# Interface review of a minibinder for 3,4-dihydroxy-2-butanone 4-phosphate synthase

Target, 3,4-dihydroxy-2-butanone 4-phosphate synthase: MVFATIENALKVIASGGMVIVVDDEGRENEGDVVMAAEFATTEALTFMVSRCRGIVCAPMPEPFARRLELPLMVERNTDSMKTAFTVSVDLIAGITTGVSAAERALTLRALAAPETKADSLARPGHIFPLIARQGGVEERAGHTEAAVDLAELAGLSPVGIICEILKDDGSMARRADLEIFARDNGLVIISIADLIAWKARKTLQFQYVRPSLVA

Starting minibinder: MRYRLDLSSDEDAYEYYTLRRRLGRFLRRREAAGDLAVDPIDAILVFDASPDVEYVLDYLIENGAVDPDDVTVDEFYDGLEDGDEEFFDDLLR

This is the structural model for those sequences.
């Protein structure tokens, strides 16, 4: 499997496109499409529901969830991956049942917008926010953290969209399936491992910049 | 430090994400025009490393993306707070 560069993926994310992110084969061994929530469109959500067919979630930093008053869905998380689901939400304004691609796109854009208030959201709803660990992919090598990290690194609101990719028979697409899916849909693939390594290299690069700026 | 944000504070963290998003947008807008002297991703990483508006401005000046005679740190901060696209279109190079 040939992965795109993190730089290329960031340019795609920054322009409103989506990328496929794969986790470690020893973890979930899954691919999610990832994009920034501020760029959500009816077309993007239609693609997710019709071609990816996973659960549409909105990864975000804890301060965003706190500001929107999004408590964890459950008090005791018994999920094996400890995915930090909050209560699900729909935007109130302009929404009927909240399920359509257009209406879920409105909810996702609202979650990314700095002016959105907690009372703008109905609970429960049809978008599933996820709280990312503060340390990002280096703390937890999951799609939740990768989506937030990518949105942040692209200079966007740090709310992502992720959706798992399934095969036509309802089983999870794996690396070989994901190569075909990516080619057929004009998407690039990155790994969380490469994102972690890329961040480590960039952190070292900018240590010199910080000391020289002080002088 | 006048423009340093404390990311352990929810209010400052939210402000940081707001300012950072606007800076990234303005930098990418200039890069798309073919005129920007820095990589927008690198500038955002500088701001991530030290969430201090003056620090990222110093980086932009040092790397030729901003002429120090064209802006003060107060004007730079105010431009980010206001989301003033026209100001940054004229400022960034």
């Amino acid at each position: 499997m040939v992965f795109a560069t993190i730089e290329n993926a960031l340019k795609v994310i920054a322009s409103g496109g989506m990328v496929i992110v794969v986790d470690d084969e020893g973890r979930e061994n899954e691919g999610d499409v990832v994009m920034a929530a501020e760029f959500a469109t009816t077309e993007a959500l239609t693609f997710m529901v019709s071609r990816c067919r996973g659960i549409v979630c909105a990864p975000m930093p804890e301060p965003f969830a706190r500001r929107l008053e999004l408590p964890l869905m459950v008090e005791r998380n018994t999920d094996s991956m400890k995915t930090a689901f909050t209560v699900s939400v729909d935007l109130i304004a302009g929404i009927t049942t909240g399920v359509s691609a257009a209406e879920r796109a409105l909810t996702l854009r609202a979650l990314a917008a700095p002016e959105t208030k907690a009372d703008s959201l109905a609970r429960p709803g049809h978008i599933f926010p996820l709280i990312a660990r503060q340390g990002g992919v280096e703390e937890r090598a999951g799609h939740t953290e990768a989506a937030v990290d990518l949105a942040e690194l692209a200079g966007l609101s740090p709310v992502g969209i992720i959706c798992e990719i399934l095969k036509d028979d309802g089983s999870m697409a794996r690396r070989a399936d994901l190569e075909i899916f990516a080619r057929d849909n004009g998407l690039v693939i990155i790994s969380i491992a490469d994102l972690i390594a890329w961040k480590a290299r960039k952190t070292l690069q900018f240590q010199y910049v910080r000391p020289s700026l002080v002088a | 430090m006048r423009y340093r944000l404390d990311l352990s504070s929810d209010e400052d963290a939210y402000e940081y994400y707001t300012l950072r998003r606007r800076l990234g947008r303005f930098l990418r807008r200039r890069e798309a025009a073919g005129d920007l002297a820095v990589d927008p991703i690198d500038a955002i990483l500088v701001f991530d490393a030290s969430p201090d508006v003056e620090y990222v401005l110093d980086y932009l000046i040092e790397n030729g993306a901003v002429d120090p005679d064209d802006v003060t740190v107060d004007e730079f901060y105010d431009g980010l707070e206001d989301g003033d696209e026209e100001f940054f279109d004229d400022l960034l190079r």

All structures and binding outcomes here are computed predictions, with no experiment behind them.

## The binder's helical face and its edges

The first variant, I41F in binder helix 2, is predicted to bind far worse than the starting design. I41 rests against target L10 and W198, whereas the variant has no reliable placement on the target. Both side chains are hydrophobic, so the likely problem is shape: a broad, rigid ring may not fit where isoleucine does.

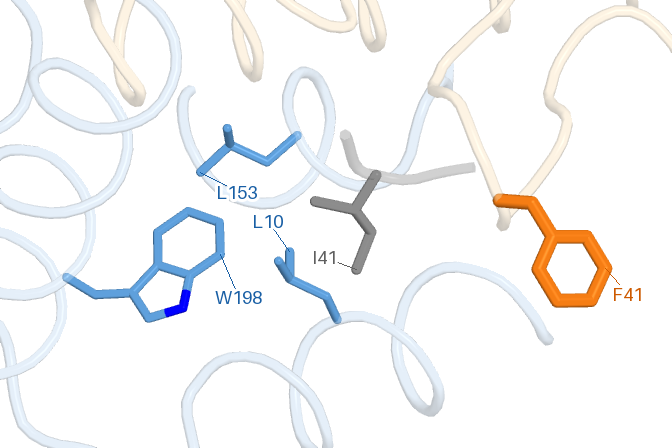
I41F laid onto the earlier pose near target L10, L153 and W198, with the old side chain gray, the new one orange and target residues blue. Each close-up shows one of several predicted models, with close polar atoms joined by dashes; the text goes by what most predictions agree on, which may be fewer bonds.

Y17D/A49S, in helices 1 and 2, is also computed to be strongly unfavorable. Binder Y17 lies against target P61, F64, E152 and P158 and hydrogen-bonds to E152, while A49 has no lasting target contact. With both swaps, the bound arrangement becomes uncertain. Aspartate would remove the ring and bring a negative charge near E152, but this pair cannot show how much either swap costs.

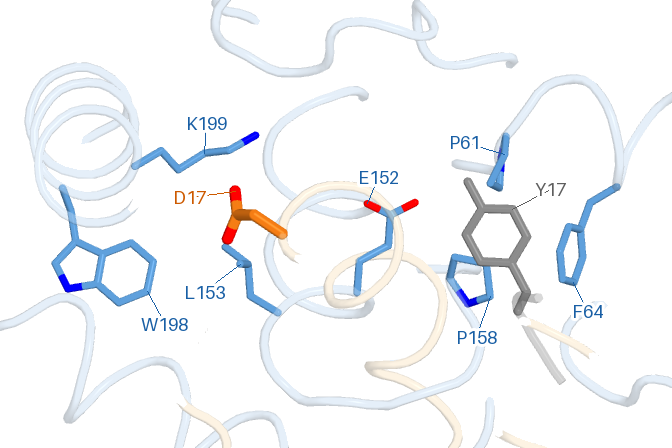
Y17D overlaid on the earlier pose, with target residues including P61, F64, E152 and P158.

Y55V, in helix 3, is predicted to bind about as well as the start, which remains the working design. The tyrosine leans on target R210, and valine makes no persistent contact. Binder R20 also loses its hydrogen bond to the target E152 backbone. Neither interaction appears to contribute much here.

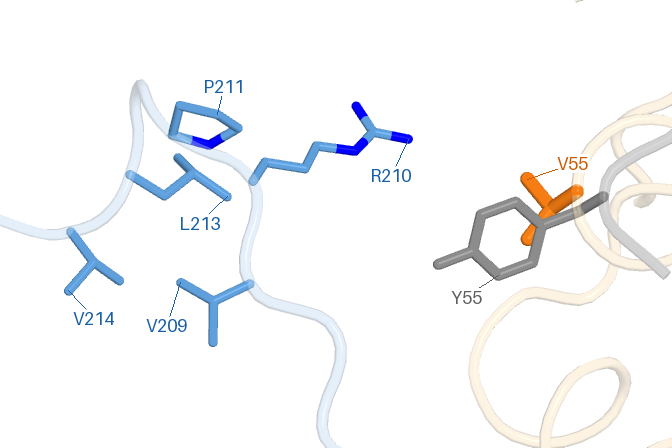
Y55V beside target V209, R210, P211 and L213.

Y14F/L23F, both in helix 1, is far inferior by the score. Binder Y14 touches target F64, R67 and P114 and hydrogen-bonds to the P114 backbone, while L23 makes no regular target contact. The variant yields no dependable complex. The missing hydroxyl is the visible change at the interface, but extra bulk at position 23 could disturb the binder's own packing, so the cause stays open.

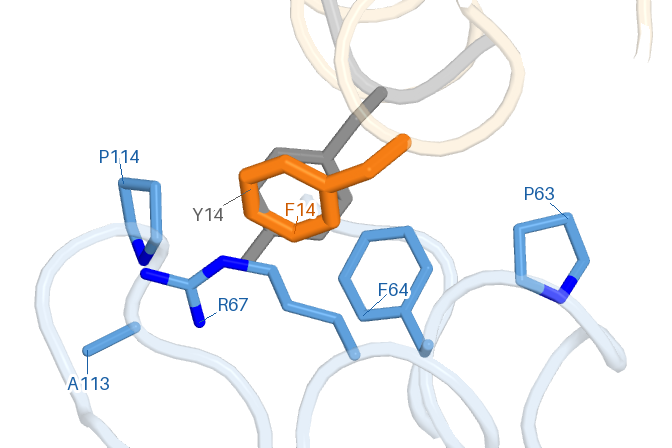
Y14F near target P63, F64, R67 and P114.

A49S on its own is predicted to bind far worse. The contacts do not explain this, since the alanine has no steady partner on the target and the serine variant cannot be placed with confidence. This spot in helix 2 may need a nonpolar, helix-favoring residue. Because A49S suffices for a large loss, the Y17D/A49S result says little about Y17.

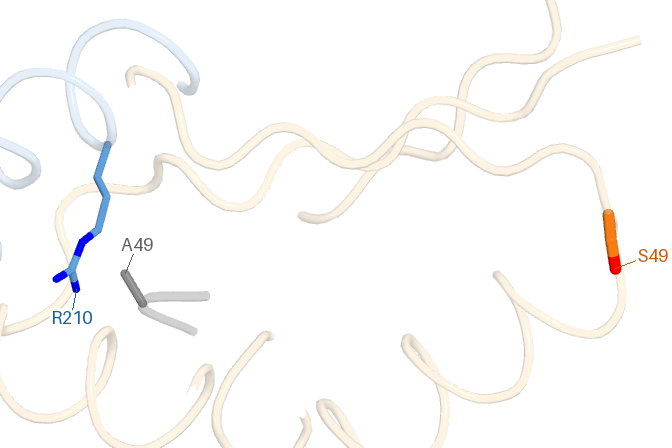
A49S superimposed on the earlier pose, with target R210.

I44R, also in helix 2, is computed to be unfavorable. I44 sits against target G155, a loop residue with no side chain, and the arginine variant has no well-defined binding position. A compact nonpolar group plausibly suits this close approach to the backbone better than a long, charged one.

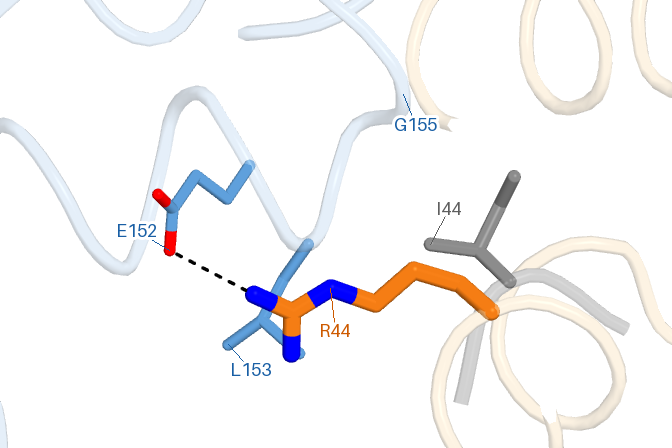
I44R next to target E152, L153 and G155.

Y55F is about level with the working design by the score and is not kept. Phenylalanine retains the ring but loses the steady contact with target R210. Together with Y55V, this suggests that binder position 55 depends on neither the hydroxyl nor the ring.

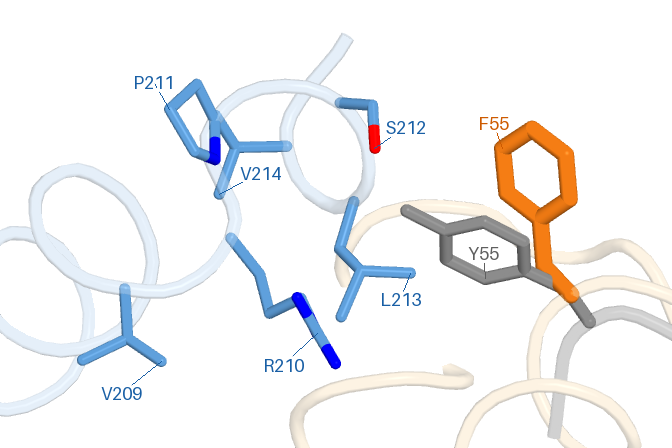
Y55F alongside the target stretch from V209 to V214, including R210.

## The W198 to F206 patch and the polar rim

L45F, in helix 2, is predicted to bind far better and becomes the working design. Leucine already contacts target L153, W198, K202 and F206. Phenylalanine keeps these and reaches T203 as well, and in helix 3, binder E62 gains packing and a salt bridge with target R210. The larger ring probably fills this mostly hydrophobic patch more completely. The contrast with I41F is instructive: one helical turn away, and also beside target W198, the same side chain has the opposite effect.

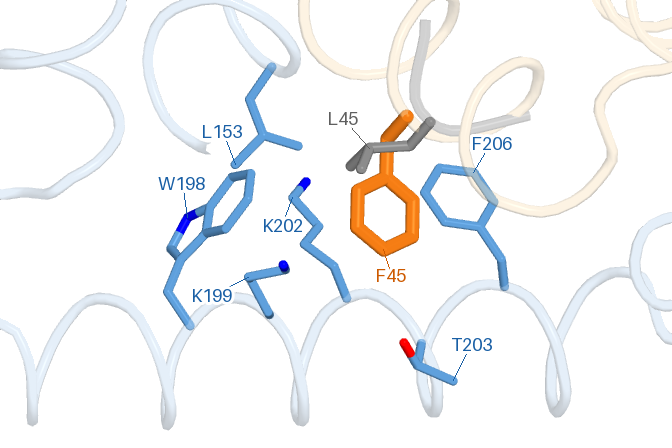
L45F among target L153, W198, K202, T203 and F206.

E62K, made on the L45F design, is computed to be roughly neutral, so E62 stays. The charge reversal removes the salt bridge with target R210, and lysine finds no lasting partner. Elsewhere, binder R20 gains a salt bridge with target E152, while binder Y17 and Y55 lose packing on target E152 and L213, respectively. These changes may offset one another, but the E62 bridge seems unlikely to be the main benefit of L45F.

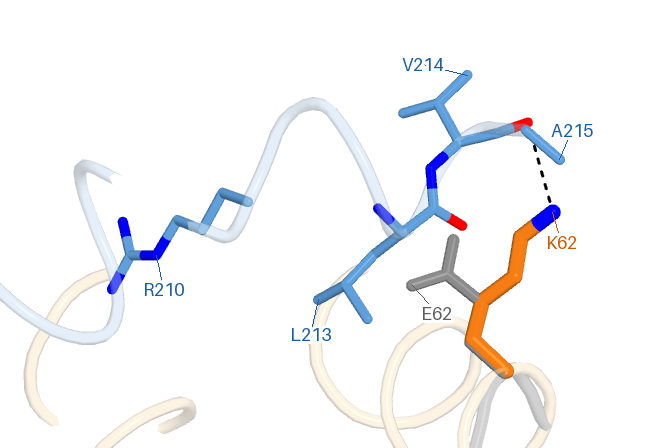
E62K near target R210, L213, V214 and A215.

R28K, in helix 1, is inferior by the score. Arginine and lysine both hydrogen-bond to the backbone of target A154, so the local contact does not account for the difference. The losses appear farther away: binder Y17 gives up its hydrogen bond and packing with target E152, and binder Y55 leaves target L213. Arginine's longer reach and broader head group may help set how the binder sits.

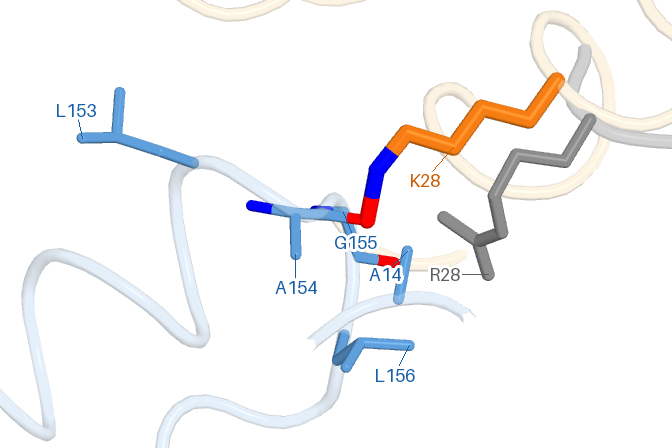
R28K with target A14, A154, G155 and L156.

F45E/E62W is predicted to bind far worse. In the working design, F45 covers the patch around target W198 and F206, and E62 pairs with target R210; the variant has no trustworthy bound structure. Since position 62 tolerates lysine, a charge in the hydrophobic site at 45 is the likelier cause, although the bulky tryptophan may contribute.

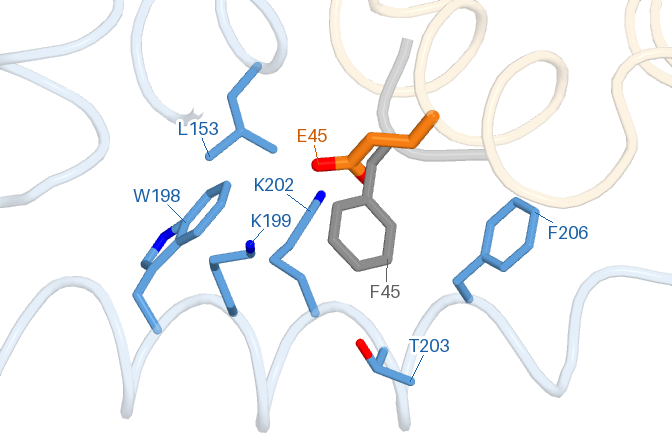
F45E facing target L153, W198, K202 and F206.

## Helix 1 against target F64 and E38

Y14M is computed to be favorable and joins L45F in the working design. Methionine keeps the contacts with target F64 and R67 and adds P63, while giving up the tyrosine's packing and backbone hydrogen bond at P114. Binder D10 also comes to rest on P63. A flexible nonpolar chain may follow this surface better than a rigid ring. The hydrogen bond is evidently dispensable, which shifts suspicion for the Y14F/L23F result toward L23F without proving it.

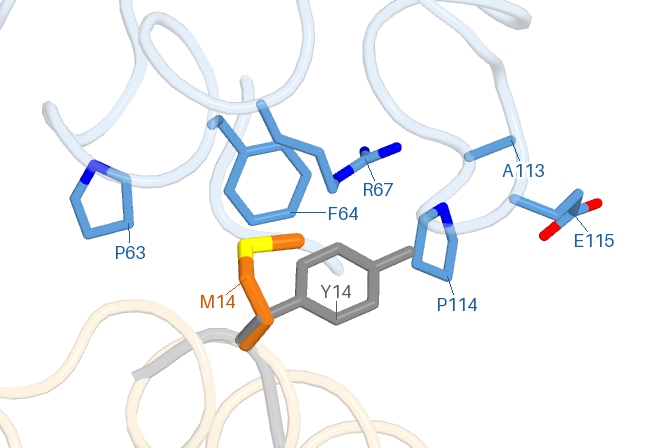
Y14M beside target P63, F64, R67 and P114.

R21H leaves predicted binding about the same and is not carried forward. Arginine forms a salt bridge with target E38 and lies along L156 and S157. Histidine keeps those loop contacts and meets E38 through packing and a hydrogen bond, while binder D10 slips off target P63. A polar partner for E38 seems to serve about as well as a full positive charge.

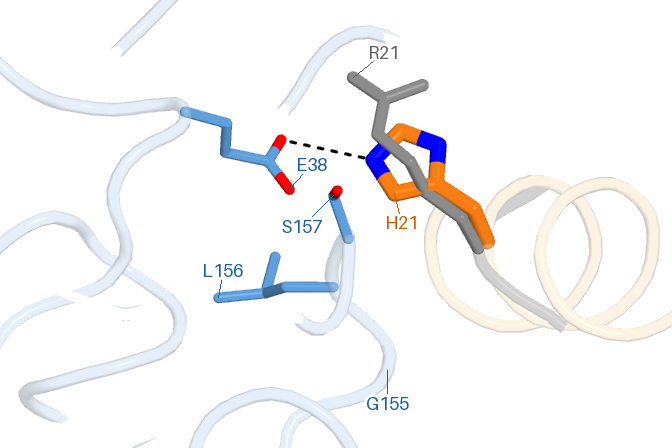
R21H with target E38, L156 and S157.

## Helix 2 between target E152 and F206

D48V/A49L is superior by the score, and both swaps enter the working design. Binder D48 holds a negative charge close to target E152, whereas valine simply packs against that residue. Leucine at 49 reaches target T203 and F206, which alanine does not. Binder F45 also gains contact with target K199, though binder Y17 loses its hydrogen bond to E152. Relief of repulsion and added nonpolar contact are both plausible causes, and the pair does not separate them.

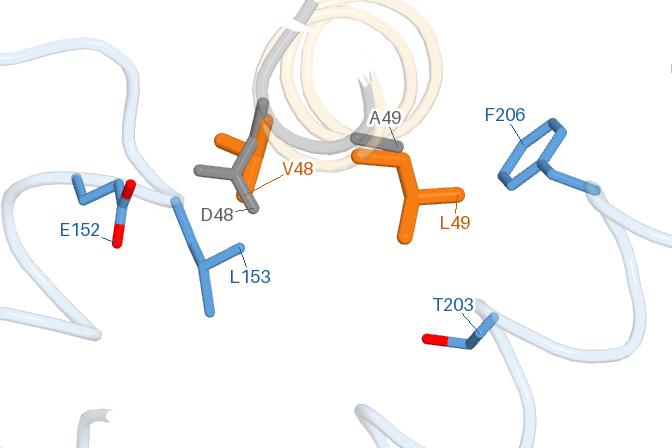
D48V/A49L against target E152, L153, T203 and F206.

I44D/V48D is predicted to bind worse. Aspartate at 44 trades the isoleucine's packing on target L153 and G155 for a hydrogen bond to the G155 backbone, and aspartate at 48 restores the like charge beside target E152. Helix 1 contacts shift too, with binder D10 moving from target P63 to R66 and binder R20 gaining a hydrogen bond to the E152 backbone. The new polar contacts apparently do not repay the lost packing and added repulsion, though each swap's share is unknown.

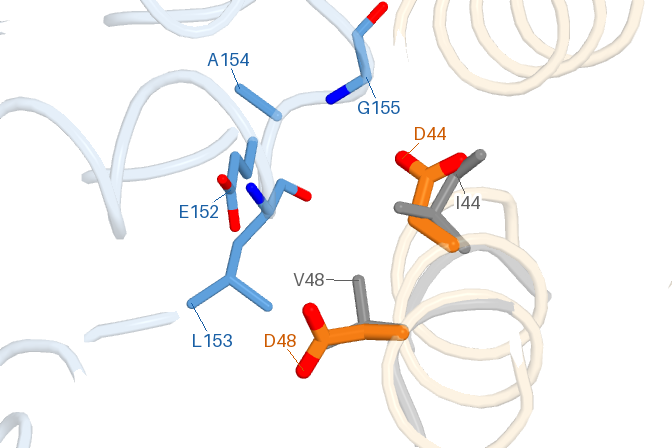
I44D/V48D along target E152, L153, A154 and G155.

R21I/F45Y is computed to be unfavorable. Isoleucine at 21 touches target P114 and S157 but loses L156 and the E38 salt bridge. Tyrosine at 45 hydrogen-bonds to target T203 and the K199 backbone, yet no longer lies against W198. Binder I41 and I44 also lose contact with target K11 and L153, respectively. Either the loss of a polar partner for E38 or a ring displaced by its hydroxyl could explain the decline.

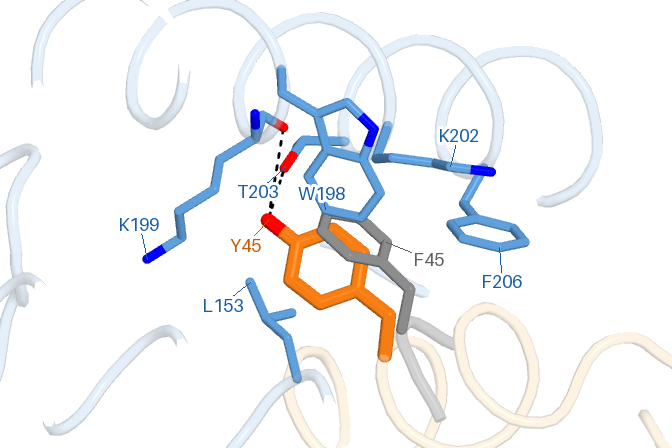
F45Y among target W198, K199, T203 and F206.

F45R/V48T is inferior to the working design by the score. Arginine runs along target K199, K202 and F206 and hydrogen-bonds to T203 and the K199 backbone. However, it loses L153 and W198 and puts a positive charge near K199. Threonine at 48 touches target E152 as valine does, so position 45 is the more likely source of the loss, although neither swap is tested alone.

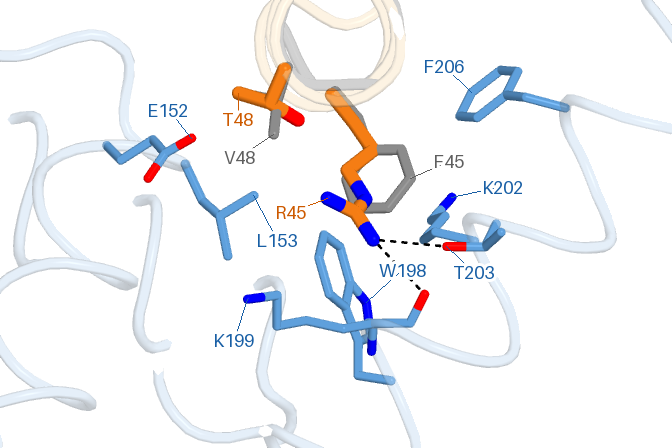
F45R/V48T with target residues including E152, W198, K199, T203 and F206.

## The whole interface

The best design overall is Y14M/L45F/D48V/A49L. It is predicted to bind far better than the start, and its interface is modelled with confidence.

Final sequence: MRYRLDLSSDEDAMEYYTLRRRLGRFLRRREAAGDLAVDPIDAIFVFVLSPDVEYVLDYLIENGAVDPDDVTVDEFYDGLEDGDEEFFDDLLR

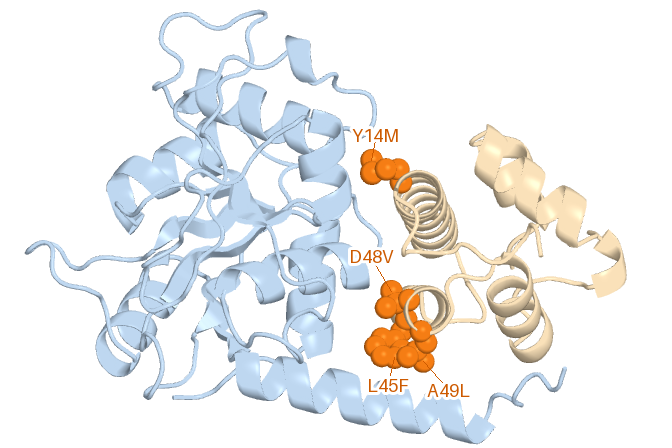
The whole final complex, with the target pale blue, the binder pale orange and the side chains that differ from the start as orange spheres.

The predictions favor a nonpolar face on binder helix 2. The clearest preference is phenylalanine at 45, set against target L153, W198, F206 and their neighbors. Around it, they favor isoleucine at 41 and 44, and the pairing of valine at 48 beside target E152 with leucine at 49 against target T203 and F206. Binder D42 keeps a salt bridge to target K202, though its value is untested.

On helix 1, the predictions favor methionine at 14 against target P63, F64 and R67, arginine over lysine at 28 by the target A154 backbone, and either arginine or histidine at 21 facing target E38. Binder Y17 covers target P61, P63, F64 and P158 and is reasonable to retain, although no variant isolates it. Helix 3 positions 55 and 62, near target R210, tolerate the single swaps tried.

The predictions argue against phenylalanine at binder position 41, arginine at 44 and serine at 49. With less certainty, because the swaps come in pairs, they also disfavor aspartate at 44 and 48 and a charged or hydroxyl-bearing side chain at 45. Along this face, variants that exchange nonpolar packing for new hydrogen bonds are consistently predicted to bind worse.